User: The target is the bacterial ribonuclease P protein component, and the binder is a 66-residue minibinder. How does the starting design sit?
Target sequence: MEQTLGKPERLNKRDFRYTKWAKAGRTPHFLLFKSKNEMSMKRFGVVVSRKVKGAVKRNRIKRLLREFFRLNKQLFGECVNYSVRVTRMPSSVTWDTVSREMQSLVVKAVKE
Starting binder sequence: DEEDEEDKIIDEMFDIFHDALEAGDLDRALFLADLFMTSPRYKKYYNDMSPYSYEEIKELAEKQNQ

Predicted structure:
């Protein structure tokens, strides 16, 4: 039957596959997409481009991006699904570099 | 860079640390942060990946216990 409202805020494969995404912004390493959802929640997903290699770095950047979402929910719109695509691996895969770039991306995307 | 078995252990350890932070269990978070400080590889991982420095976790845990 209907999935409960307590579902994790992470987007699953089915959500990605059947969602109509619109571009919301870009930075040197990230593309942000958004779509409306009918839920009273913010949802977030991470996709790493196949061009970006390295299992360790791919896992770490996904973790940093999900943590950014959790700590900065106030920057994201209500009733909106967000997806971030990593198009290029940053030279430094750390909280400081990833969070700084993402903040710039999301702030710009909201103002536009 | 291929993921080895220790990378998986570090990732799991960090997940537990993250869960403690989300639960507001700062004593447990500090215990785990202390474990990260025991070797250079784990310390580097913590410093790269955590939104809080080790000193910040210590300060937060001390404030919670006052």
């Amino acid at each position: 039957m209907e999935q409960t409202l307590g579902k994790p805020e992470r987007l699953n494969k089915r959500d990605f596959r059947y969602t109509k995404w619109a571009k919301a912004g870009r930075t040197p390493h990230f593309l942000l997409f958004k779509s409306k959802n009918e839920m009273s929640m913010k949802r977030f997903g991470v996709v790493v481009s196949r061009k970006v290699k390295g299992a360790v770095k791919r896992n770490r950047i996904k973790r940093l991006l999900r943590e950014f979402f959790r700590l900065n929910k106030q920057l994201f719109g209500e009733c909106v699904n967000y997806s971030v695509r990593v198009t290029r691996m940053p030279s430094s895969v750390t909280w400081d570099t990833v969070s700084r770039e993402m903040q710039s991306l999301v702030v710009k995307a909201v103002k536009e | 860079d291929e993921e080895d078995e220790e990378d998986k252990i570090i990732d799991e350890m960090f997940d537990i640390f993250h869960d403690a932070l989300e639960a507001g269990d700062l004593d447990r978070a500090l215990f785990l942060a202390d474990l990260f400080m025991t070797s250079p590889r784990y310390k580097k991982y913590y410093n790269d990946m955590s939104p809080y420095s080790y000193e910040e976790i210590k300060e937060l845990a001390e404030k919670q216990n006052q």

Reply: Structures and outcomes here are all computed, and none has been measured. In the model, the binder's first helix lies along an arginine-rich target helix. Its Asp7, Asp11, Asp15 and Glu22 form salt bridges with the target's Arg60, Arg63, Arg63 and Arg70, while binder His18 hydrogen-bonds to target Glu67 and Arg70. At the other end, binder Tyr45, Asp48, Met49 and Pro51 cover ground from target Arg60 to Trp95. This design is the first reference.

User: Trial 1 puts glutamate in place of Asp7, serine in place of Asp11 and glutamine in place of Glu22. What happens?

Reply: It underperforms the reference in silico, so the reference stays. The model no longer settles on a binding pose, leaving no new contacts to read. All three residues had salt bridges to target arginines. Two of the mutations remove a negative charge, which may be the cost, but the trial cannot separate them.

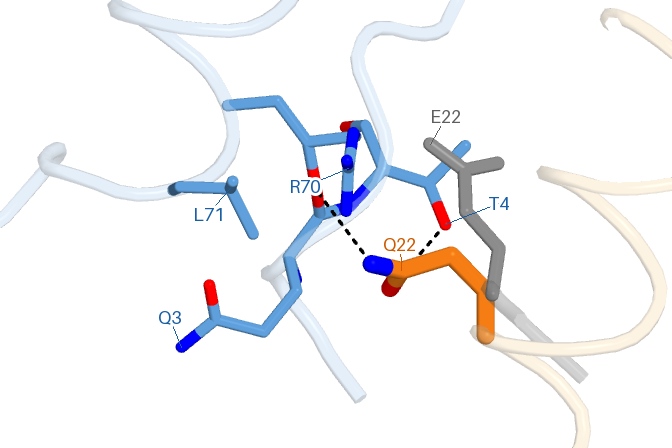
Glutamine (orange) in place of binder Glu22 (gray), near the target's Gln3, Thr4, Arg70 and Leu71 (blue). The close-ups each come from a single predicted structure, whose polar contacts are dashed; the discussion ignores those that don't recur across predictions.

User: Trial 2 has tyrosine in place of Phe14 and alanine in place of Asp48. Does that help?

Reply: No, predicted binding is weaker, and the reference is unchanged. Phe14, on the first helix, packed on target Arg63. Asp48, on the third, packed on target Thr94 and shared a backbone hydrogen bond with Trp95. The variant has no reliable pose. Alanine's smaller side chain offers less to pack against Thr94, a possible but unproven reason.

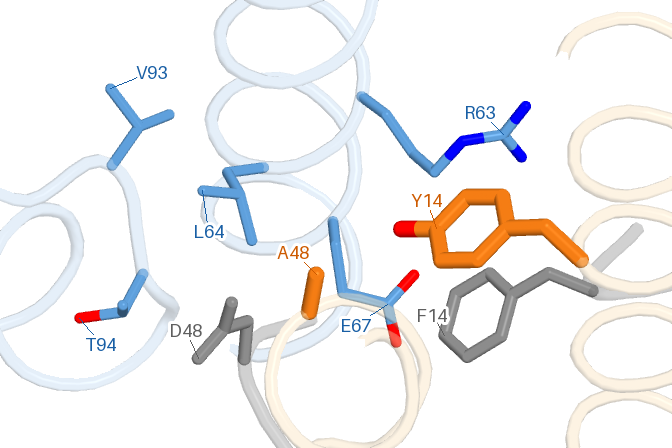
Tyrosine in place of Phe14 and alanine in place of Asp48, laid onto the earlier pose, with target Arg63, Leu64, Glu67, Val93 and Thr94.

User: Trial 3 tries alanine in place of Glu3, methionine in place of Glu22 and arginine in place of Tyr45. And the result?

Reply: Predicted binding is far weaker, so the reference holds. Glu3 had packed on target Val56, Glu22 had paired with Arg70, and Tyr45 had packed on Arg60 and hydrogen-bonded to Arg63. With the pose lost, the likeliest problem is charge: two acids go and an arginine arrives beside target arginines.

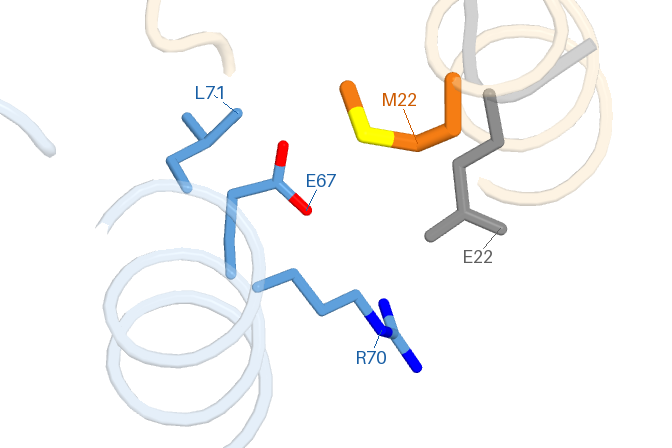
Methionine in place of Glu22, laid onto the earlier pose, with target Glu67, Arg70 and Leu71.

User: Trial 4 combines tyrosine in place of Phe14 with glutamine in place of Glu22. How does it fare?

Reply: It outperforms the reference in silico and replaces it. Gln22 gives up the salt bridge but hydrogen-bonds to target Arg70 and packs on both Arg70 and Thr4. Tyr14 has only a marginal contact with Arg63. A neutral, polar amide plausibly suits this mixed spot, though the two mutations are not separated.

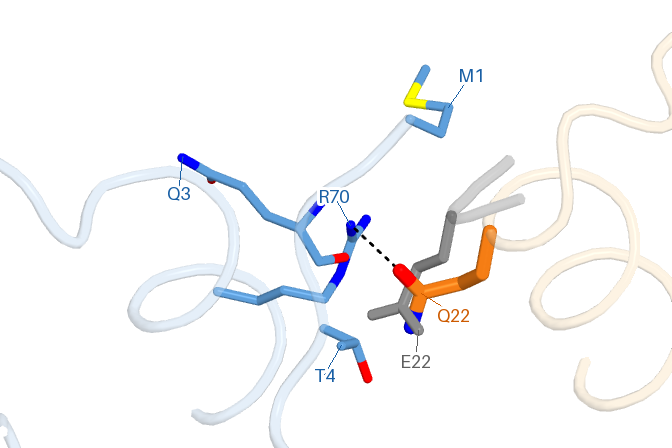
Glutamine in place of Glu22, with target Met1, Gln3, Thr4 and Arg70.

User: Trial 5 places serine at Asp11, phenylalanine at His18 and methionine at Tyr52. Better or worse?

Reply: Better: predicted binding is stronger, and all three mutations carry forward. His18 had a hydrogen bond to target Glu67; Phe18 instead packs on Glu67, Arg70 and Leu71. Ser11 touches Arg63 only lightly, as Asp11 did, and Met52 has no steady contact. Binder Asp1 and Glu3 gain hydrogen bonds around target Ala55, Val56 and Asn59, while Pro51 loses its packing on Glu67. Phenylalanine's larger nonpolar ring may explain the added packing.

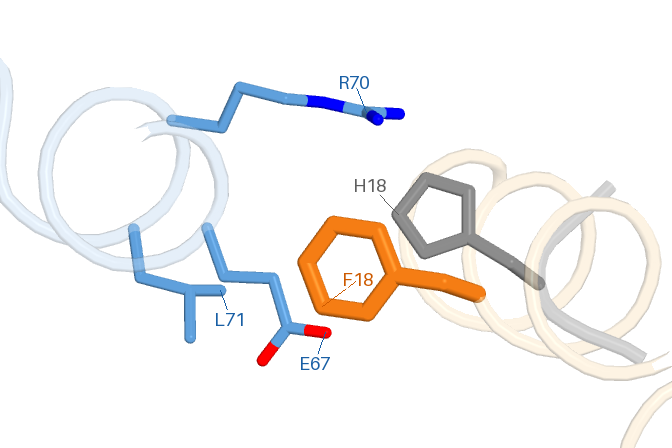
Phenylalanine in place of His18, with target Glu67, Arg70 and Leu71.

User: In trial 6, leucine replaces Gln22, glutamate replaces Tyr45 and serine replaces Asp48. What does the model say?

Reply: This underperforms by a wide margin, and the reference stays. Gln22 had hydrogen-bonded to target Arg70, Tyr45 had packed on Arg60, and Asp48 had held Thr94 and Trp95. None of this can be traced in the variant, which lacks a dependable pose. Leucine's side chain cannot hydrogen-bond to Arg70, one plausible loss among three changes.

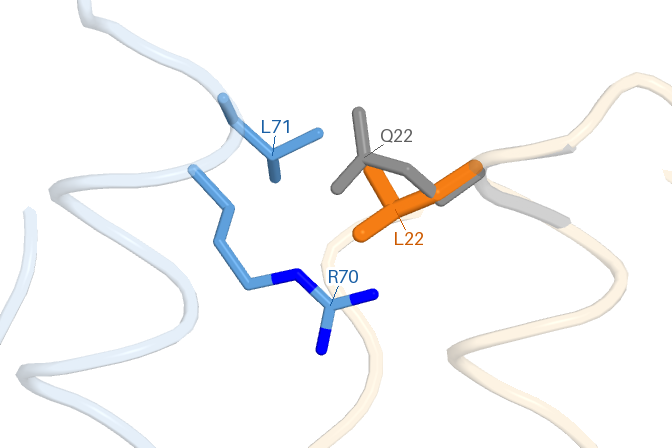
Leucine in place of Gln22, laid onto the earlier pose, with target Arg70 and Leu71.

User: Trial 7 has glutamate in place of Asp7, asparagine in place of Asp15 and valine in place of Thr38. Where does it land?

Reply: Ahead of the reference in silico, so it becomes the new one. Asp7 had brushed target Val56; Glu7 packs on it and forms a salt bridge with Arg60, perhaps helped by its longer side chain. Asn15 exchanges a salt bridge with Arg63 for a hydrogen bond. Position 38 meets no target residue before or after, and binder Asp1 loses its contacts with Val56.

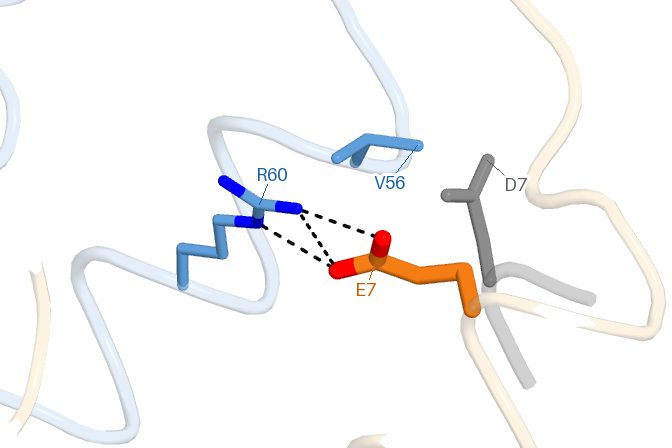
Glutamate in place of Asp7, with target Val56 and Arg60.

User: Trial 8 makes four mutations: serine in place of Asp4, glycine in place of Tyr14, tyrosine in place of Leu26 and asparagine in place of Asp27. What comes of them?

Reply: Predicted binding is stronger again, and all four are kept. Yet Gly14 abandons Tyr14's packing on target Arg63 and Glu67 and its hydrogen bond to Glu67. The pose shifts: binder Glu3 now packs on Gly54 and hydrogen-bonds to the backbone of Ala55 and Val56, while Glu7 loses Arg60. Tyr26 only grazes target Glu2 and Gln3; positions 4 and 27 touch nothing. The improved Glu3 contacts may outweigh the losses, but the contacts do not show which mutation matters.

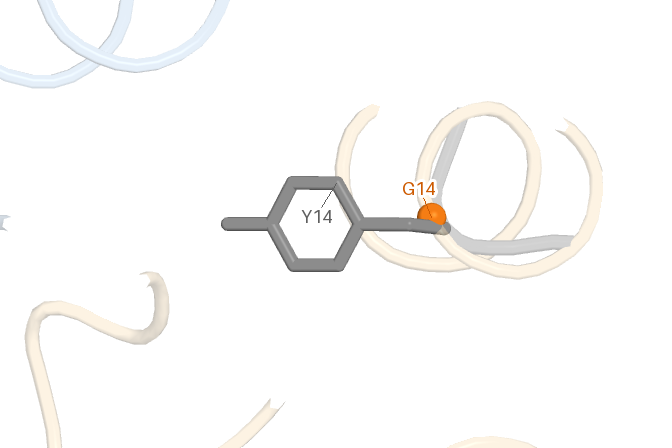
Glycine in place of Tyr14, with the old binder laid onto the new pose and no target residue close enough to be drawn.

User: Trial 9 puts glutamine in place of Asp1, glutamate in place of Met49 and glutamate in place of Pro51. Does the reference change?

Reply: It does not; the variant is far worse in silico. Asp1 had a salt bridge with target Lys57, Met49 packed on Arg60 and Leu64, and Pro51 packed on Leu71 and Trp95. No trustworthy pose remains. Placing charged side chains against nonpolar Leu64 and Leu71 is a likely handicap.

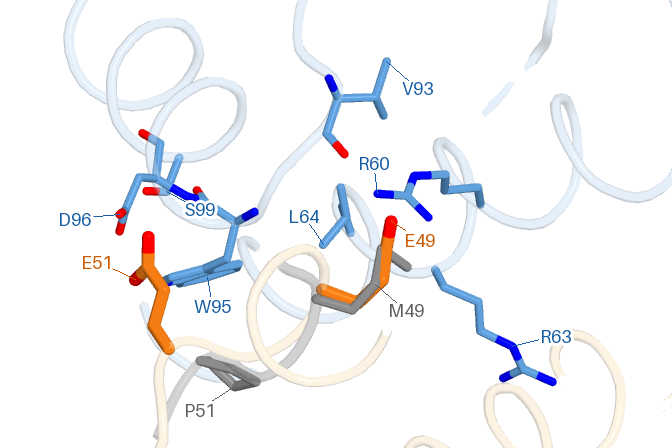
Glutamate in place of both Met49 and Pro51, laid onto the earlier pose, with target Arg60, Arg63, Leu64, Val93, Trp95, Asp96 and Ser99.

User: Trial 10 tests glutamine in place of Glu7, tryptophan in place of Phe18, serine in place of Asp48 and alanine in place of Ser50. How does this set do?

Reply: It falls far behind the reference, which stays. Phe18 had packed on target Arg63 and Glu67. Asp48 had a salt bridge with Arg60 besides its contacts with Thr94 and Trp95; Glu7 and Ser50 contributed little. The pose is lost, and serine's lack of charge opposite Arg60 may be part of the reason.

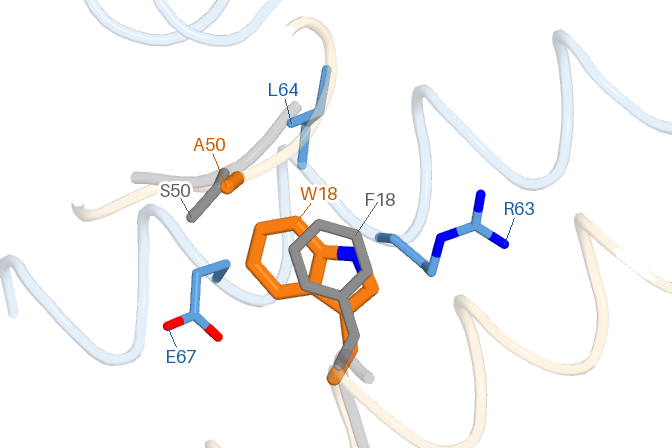
Tryptophan in place of Phe18 and alanine in place of Ser50, with target Arg63, Leu64 and Glu67.

User: And trial 11, with alanine in place of Ser11, tyrosine in place of Met49 and lysine in place of Pro51?

Reply: Predicted binding is much weaker, so nothing is carried forward. Ser11 had packed on target Val56 and hydrogen-bonded to Asn59, Met49 had covered Arg60 and Leu64, and Pro51 had covered Leu71 and Trp95. The model finds no stable arrangement. Alanine cannot replace serine's side-chain hydrogen bond, a plausible contribution to the loss.

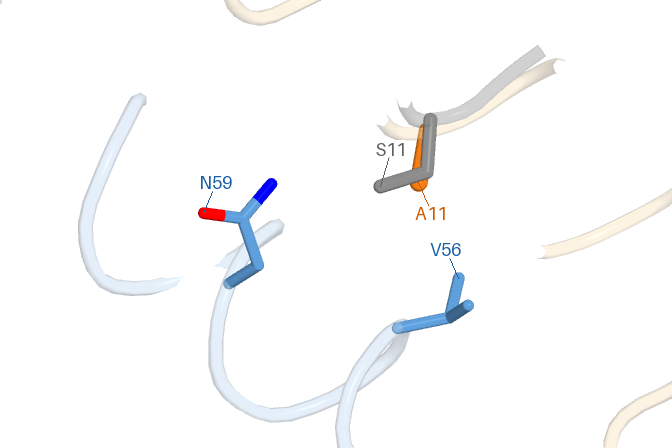
Alanine in place of Ser11, laid onto the earlier pose, with target Val56 and Asn59.

User: Trial 12 has aspartate in place of Glu7, valine in place of Ser11 and glycine in place of Phe18. What is the verdict?

Reply: A large loss in silico; the reference remains. Glu7 had only a faint contact with target Val56, but Ser11 bonded to Asn59 and Phe18 packed on Arg63 and Glu67. Glycine has no side chain to replace that ring, which probably hurts. Again the pose is not dependable, and the mutations are not separated.

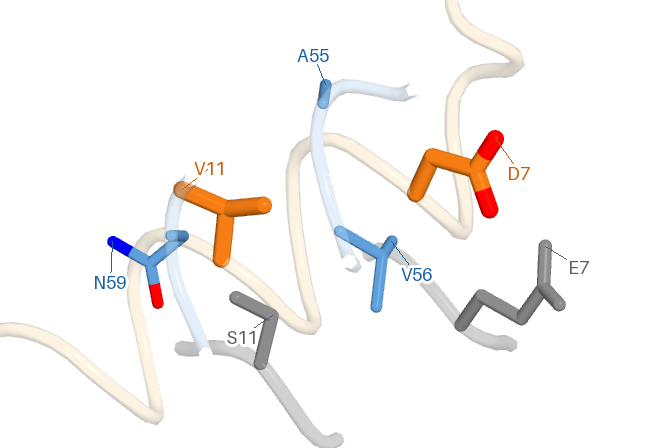
Valine in place of Ser11 and aspartate in place of Glu7, with target Ala55, Val56 and Asn59.

User: Trial 13 puts glutamine in place of Phe18, arginine in place of Ala23 and serine in place of Asp48. Does it gain anything?

Reply: No, it underperforms heavily, and the reference is untouched. At stake were Phe18's packing on target Arg63 and Glu67 and Asp48's links to Arg60, Thr94 and Trp95; Ala23 merely grazed Thr4. The predicted pose dissolves. Losing an acid and gaining an arginine probably suits this basic surface poorly.

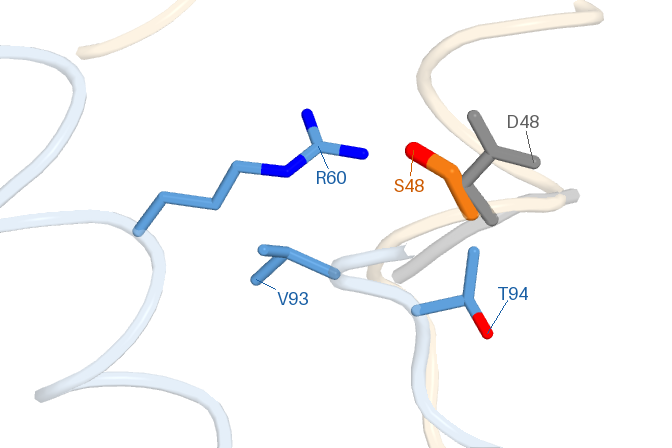
Serine in place of Asp48, laid onto the earlier pose, with target Arg60, Val93 and Thr94.

User: Trial 14 is a pair: alanine in place of Ser11 and glutamate in place of Tyr45. What does it show?

Reply: Predicted binding is far weaker, although this time the contacts can be read. Ala11 still packs on target Val56 but loses the hydrogen bond to Asn59. Glu45 gains a salt bridge with Arg60, while Asp48 loses its own and Met49 stops packing there. Glu3 also loses a bond to the backbone of Lys57, and Pro51 gains packing on Glu67. The new acid may simply compete for Arg60. The reference stays.

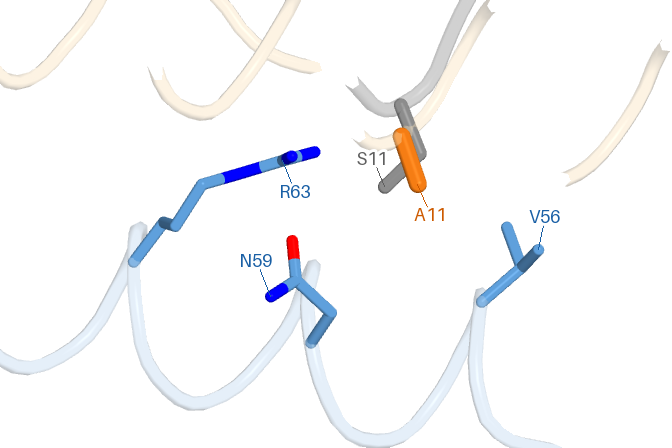
Alanine in place of Ser11, with target Val56, Asn59 and Arg63.

User: Trial 15 offers phenylalanine in place of Leu21, asparagine in place of Tyr26 and leucine in place of Met49. Is it an improvement?

Reply: Far from it: the variant is much worse in silico and is dropped. Met49 had packed on target Arg60 and Leu64, whereas Leu21 and Tyr26 made only light contacts. The pose fails, and the contacts do not explain why, since leucine is nonpolar like methionine.

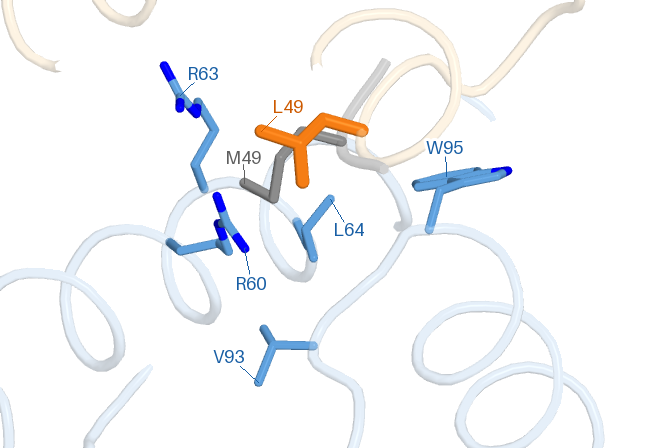
Leucine in place of Met49, with target Arg60, Arg63, Leu64, Val93 and Trp95.

User: Trial 16 brings phenylalanine in place of Lys8, asparagine in place of Ser11 and tyrosine in place of Gln22. Does the model favor it?

Reply: It strongly disfavors it, and the reference holds. On paper the contacts look rich: Phe8 packs on target Val56, Asn11 keeps the bond to Asn59, and Tyr22 spreads over Leu5, Arg63, Arg66, Glu67 and Arg70. Gln22's hydrogen bond to Glu67 disappears, and Arg60 trades Asp48 for Glu7 as its salt-bridge partner. These contacts do not account for so large a drop.

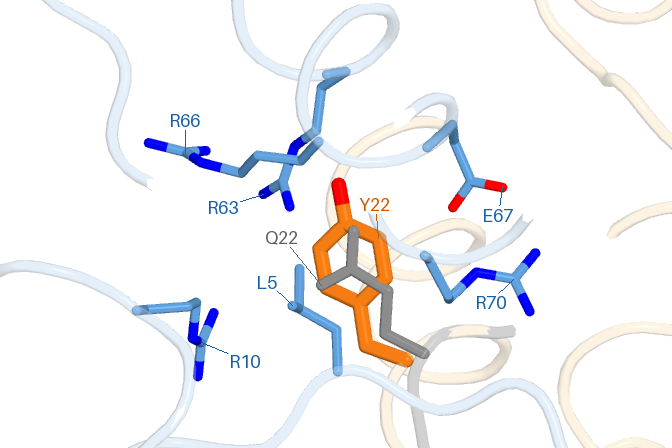
Tyrosine in place of Gln22, with target Leu5, Arg10, Arg63, Arg66, Glu67 and Arg70.

User: Trial 17 uses tyrosine in place of Glu3, alanine in place of Leu21, histidine in place of Gln22 and glutamate in place of Asp48. How does it compare?

Reply: It trails the reference by a large margin and is not kept. Tyr3 packs on target Ala55, Val56 and Asn59 but loses Glu3's hydrogen bonds to the backbone of Ala55, Val56 and Lys57, since it has no carboxylate. His22 keeps Arg70 but gives up Leu5, and Ala21 touches nothing. Glu48 preserves all of Asp48's contacts. The pose shifts, costing Asn15 its contacts with Asn59 and Arg63.

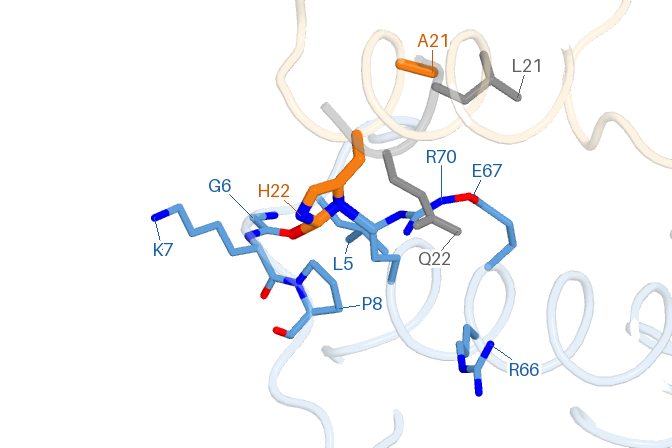
Histidine in place of Gln22 and alanine in place of Leu21, with target Leu5, Gly6, Lys7, Pro8, Arg66, Glu67 and Arg70.

User: Trial 18 has histidine in place of Glu3, tyrosine in place of Phe18, leucine in place of Gln22 and arginine in place of Pro51. What is predicted?

Reply: Much weaker binding, with the reference unchanged. All four positions had real contacts: Glu3 with target residues 54 to 57, Phe18 with Arg63 and Glu67, Gln22 with Leu5, Glu67 and Arg70, and Pro51 with Leu71 and Trp95. No convincing pose survives. Removing an acid while adding an arginine probably works against this basic target.

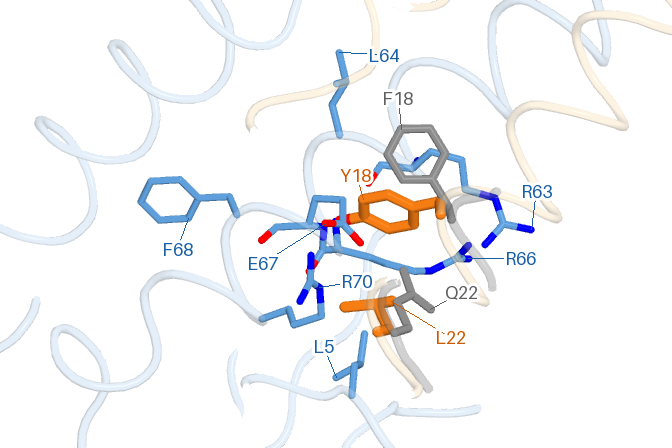
Leucine in place of Gln22 and tyrosine in place of Phe18, laid onto the earlier pose, with target Leu5, Arg63, Leu64, Arg66, Glu67, Phe68 and Arg70.

User: Trial 19 puts aspartate in place of Glu7, phenylalanine in place of Lys8 and leucine in place of Tyr26. What is the outcome?

Reply: It outperforms the reference in silico and takes its place. Lys8 had barely met target Val56; Phe8 packs on it, and a nonpolar ring plausibly suits valine better than a charged chain. Asp7 keeps a light contact with Val56, Leu26 loses a faint one with Glu2 and Gln3, and Pro51 packs on Glu67 again.

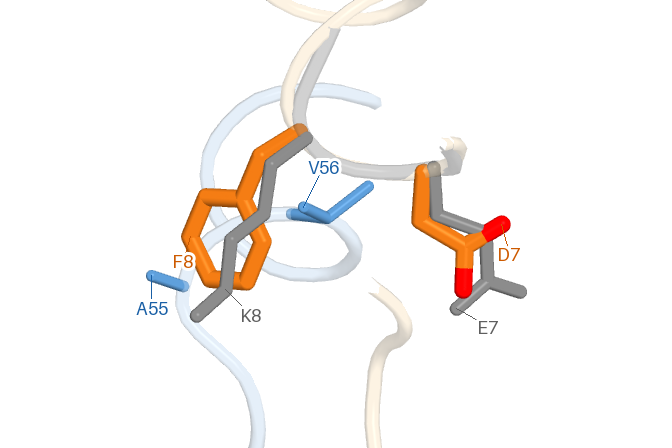
Phenylalanine in place of Lys8 and aspartate in place of Glu7, with target Ala55 and Val56.

User: Which design is best overall?

Reply: The one from trial 19, the last tested. It is predicted to be far better than the starting design, with a confident modelled interface, though whether it really binds is unknown.
Final binder sequence: DEESEEDFIISEMGNIFFDALQAGDLNRALFLADLFMVSPRYKKYYNDMSPMSYEEIKELAEKQNQ

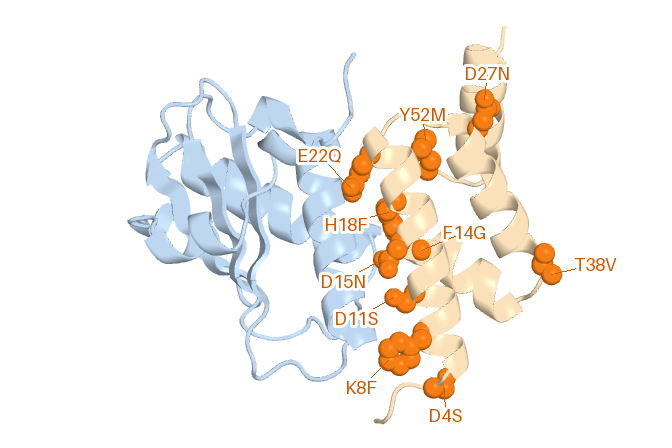
The whole final complex, target pale blue and binder pale orange, with side chains that differ from the start as orange spheres.

User: So what does this target want from a binder?

Reply: The predictions favor acids where they meet its basic or backbone groups: Asp1 by target Lys57, Glu3 by the backbone of residues 55 to 57, Asp19 by Arg63 and Asp48 by Arg60. More acid is not always better, since the best design has neutral Ser11, Asn15 and Gln22. Ser11 and Asn15 hydrogen-bond to Asn59, and Gln22 meets Leu5 and Arg70.

Nonpolar side chains are favored at Phe8 over Val56, Phe18 over Arg63 and Glu67, Met49 over Arg60 and Leu64, and Pro51 over Leu71 and Trp95. Position 14 seems not to need a contact, as phenylalanine, tyrosine and glycine all appear in reference designs.

It looks wise to avoid added positive charge near the arginines, charged residues at 49 and 51, and alanine or serine at 48. Every replacement tried for Phe18 or Ser11, once in place, came in a losing set. But mutations always arrived together, so these are leanings rather than isolated effects; even phenylalanine at position 8 appears in both a losing and a winning set.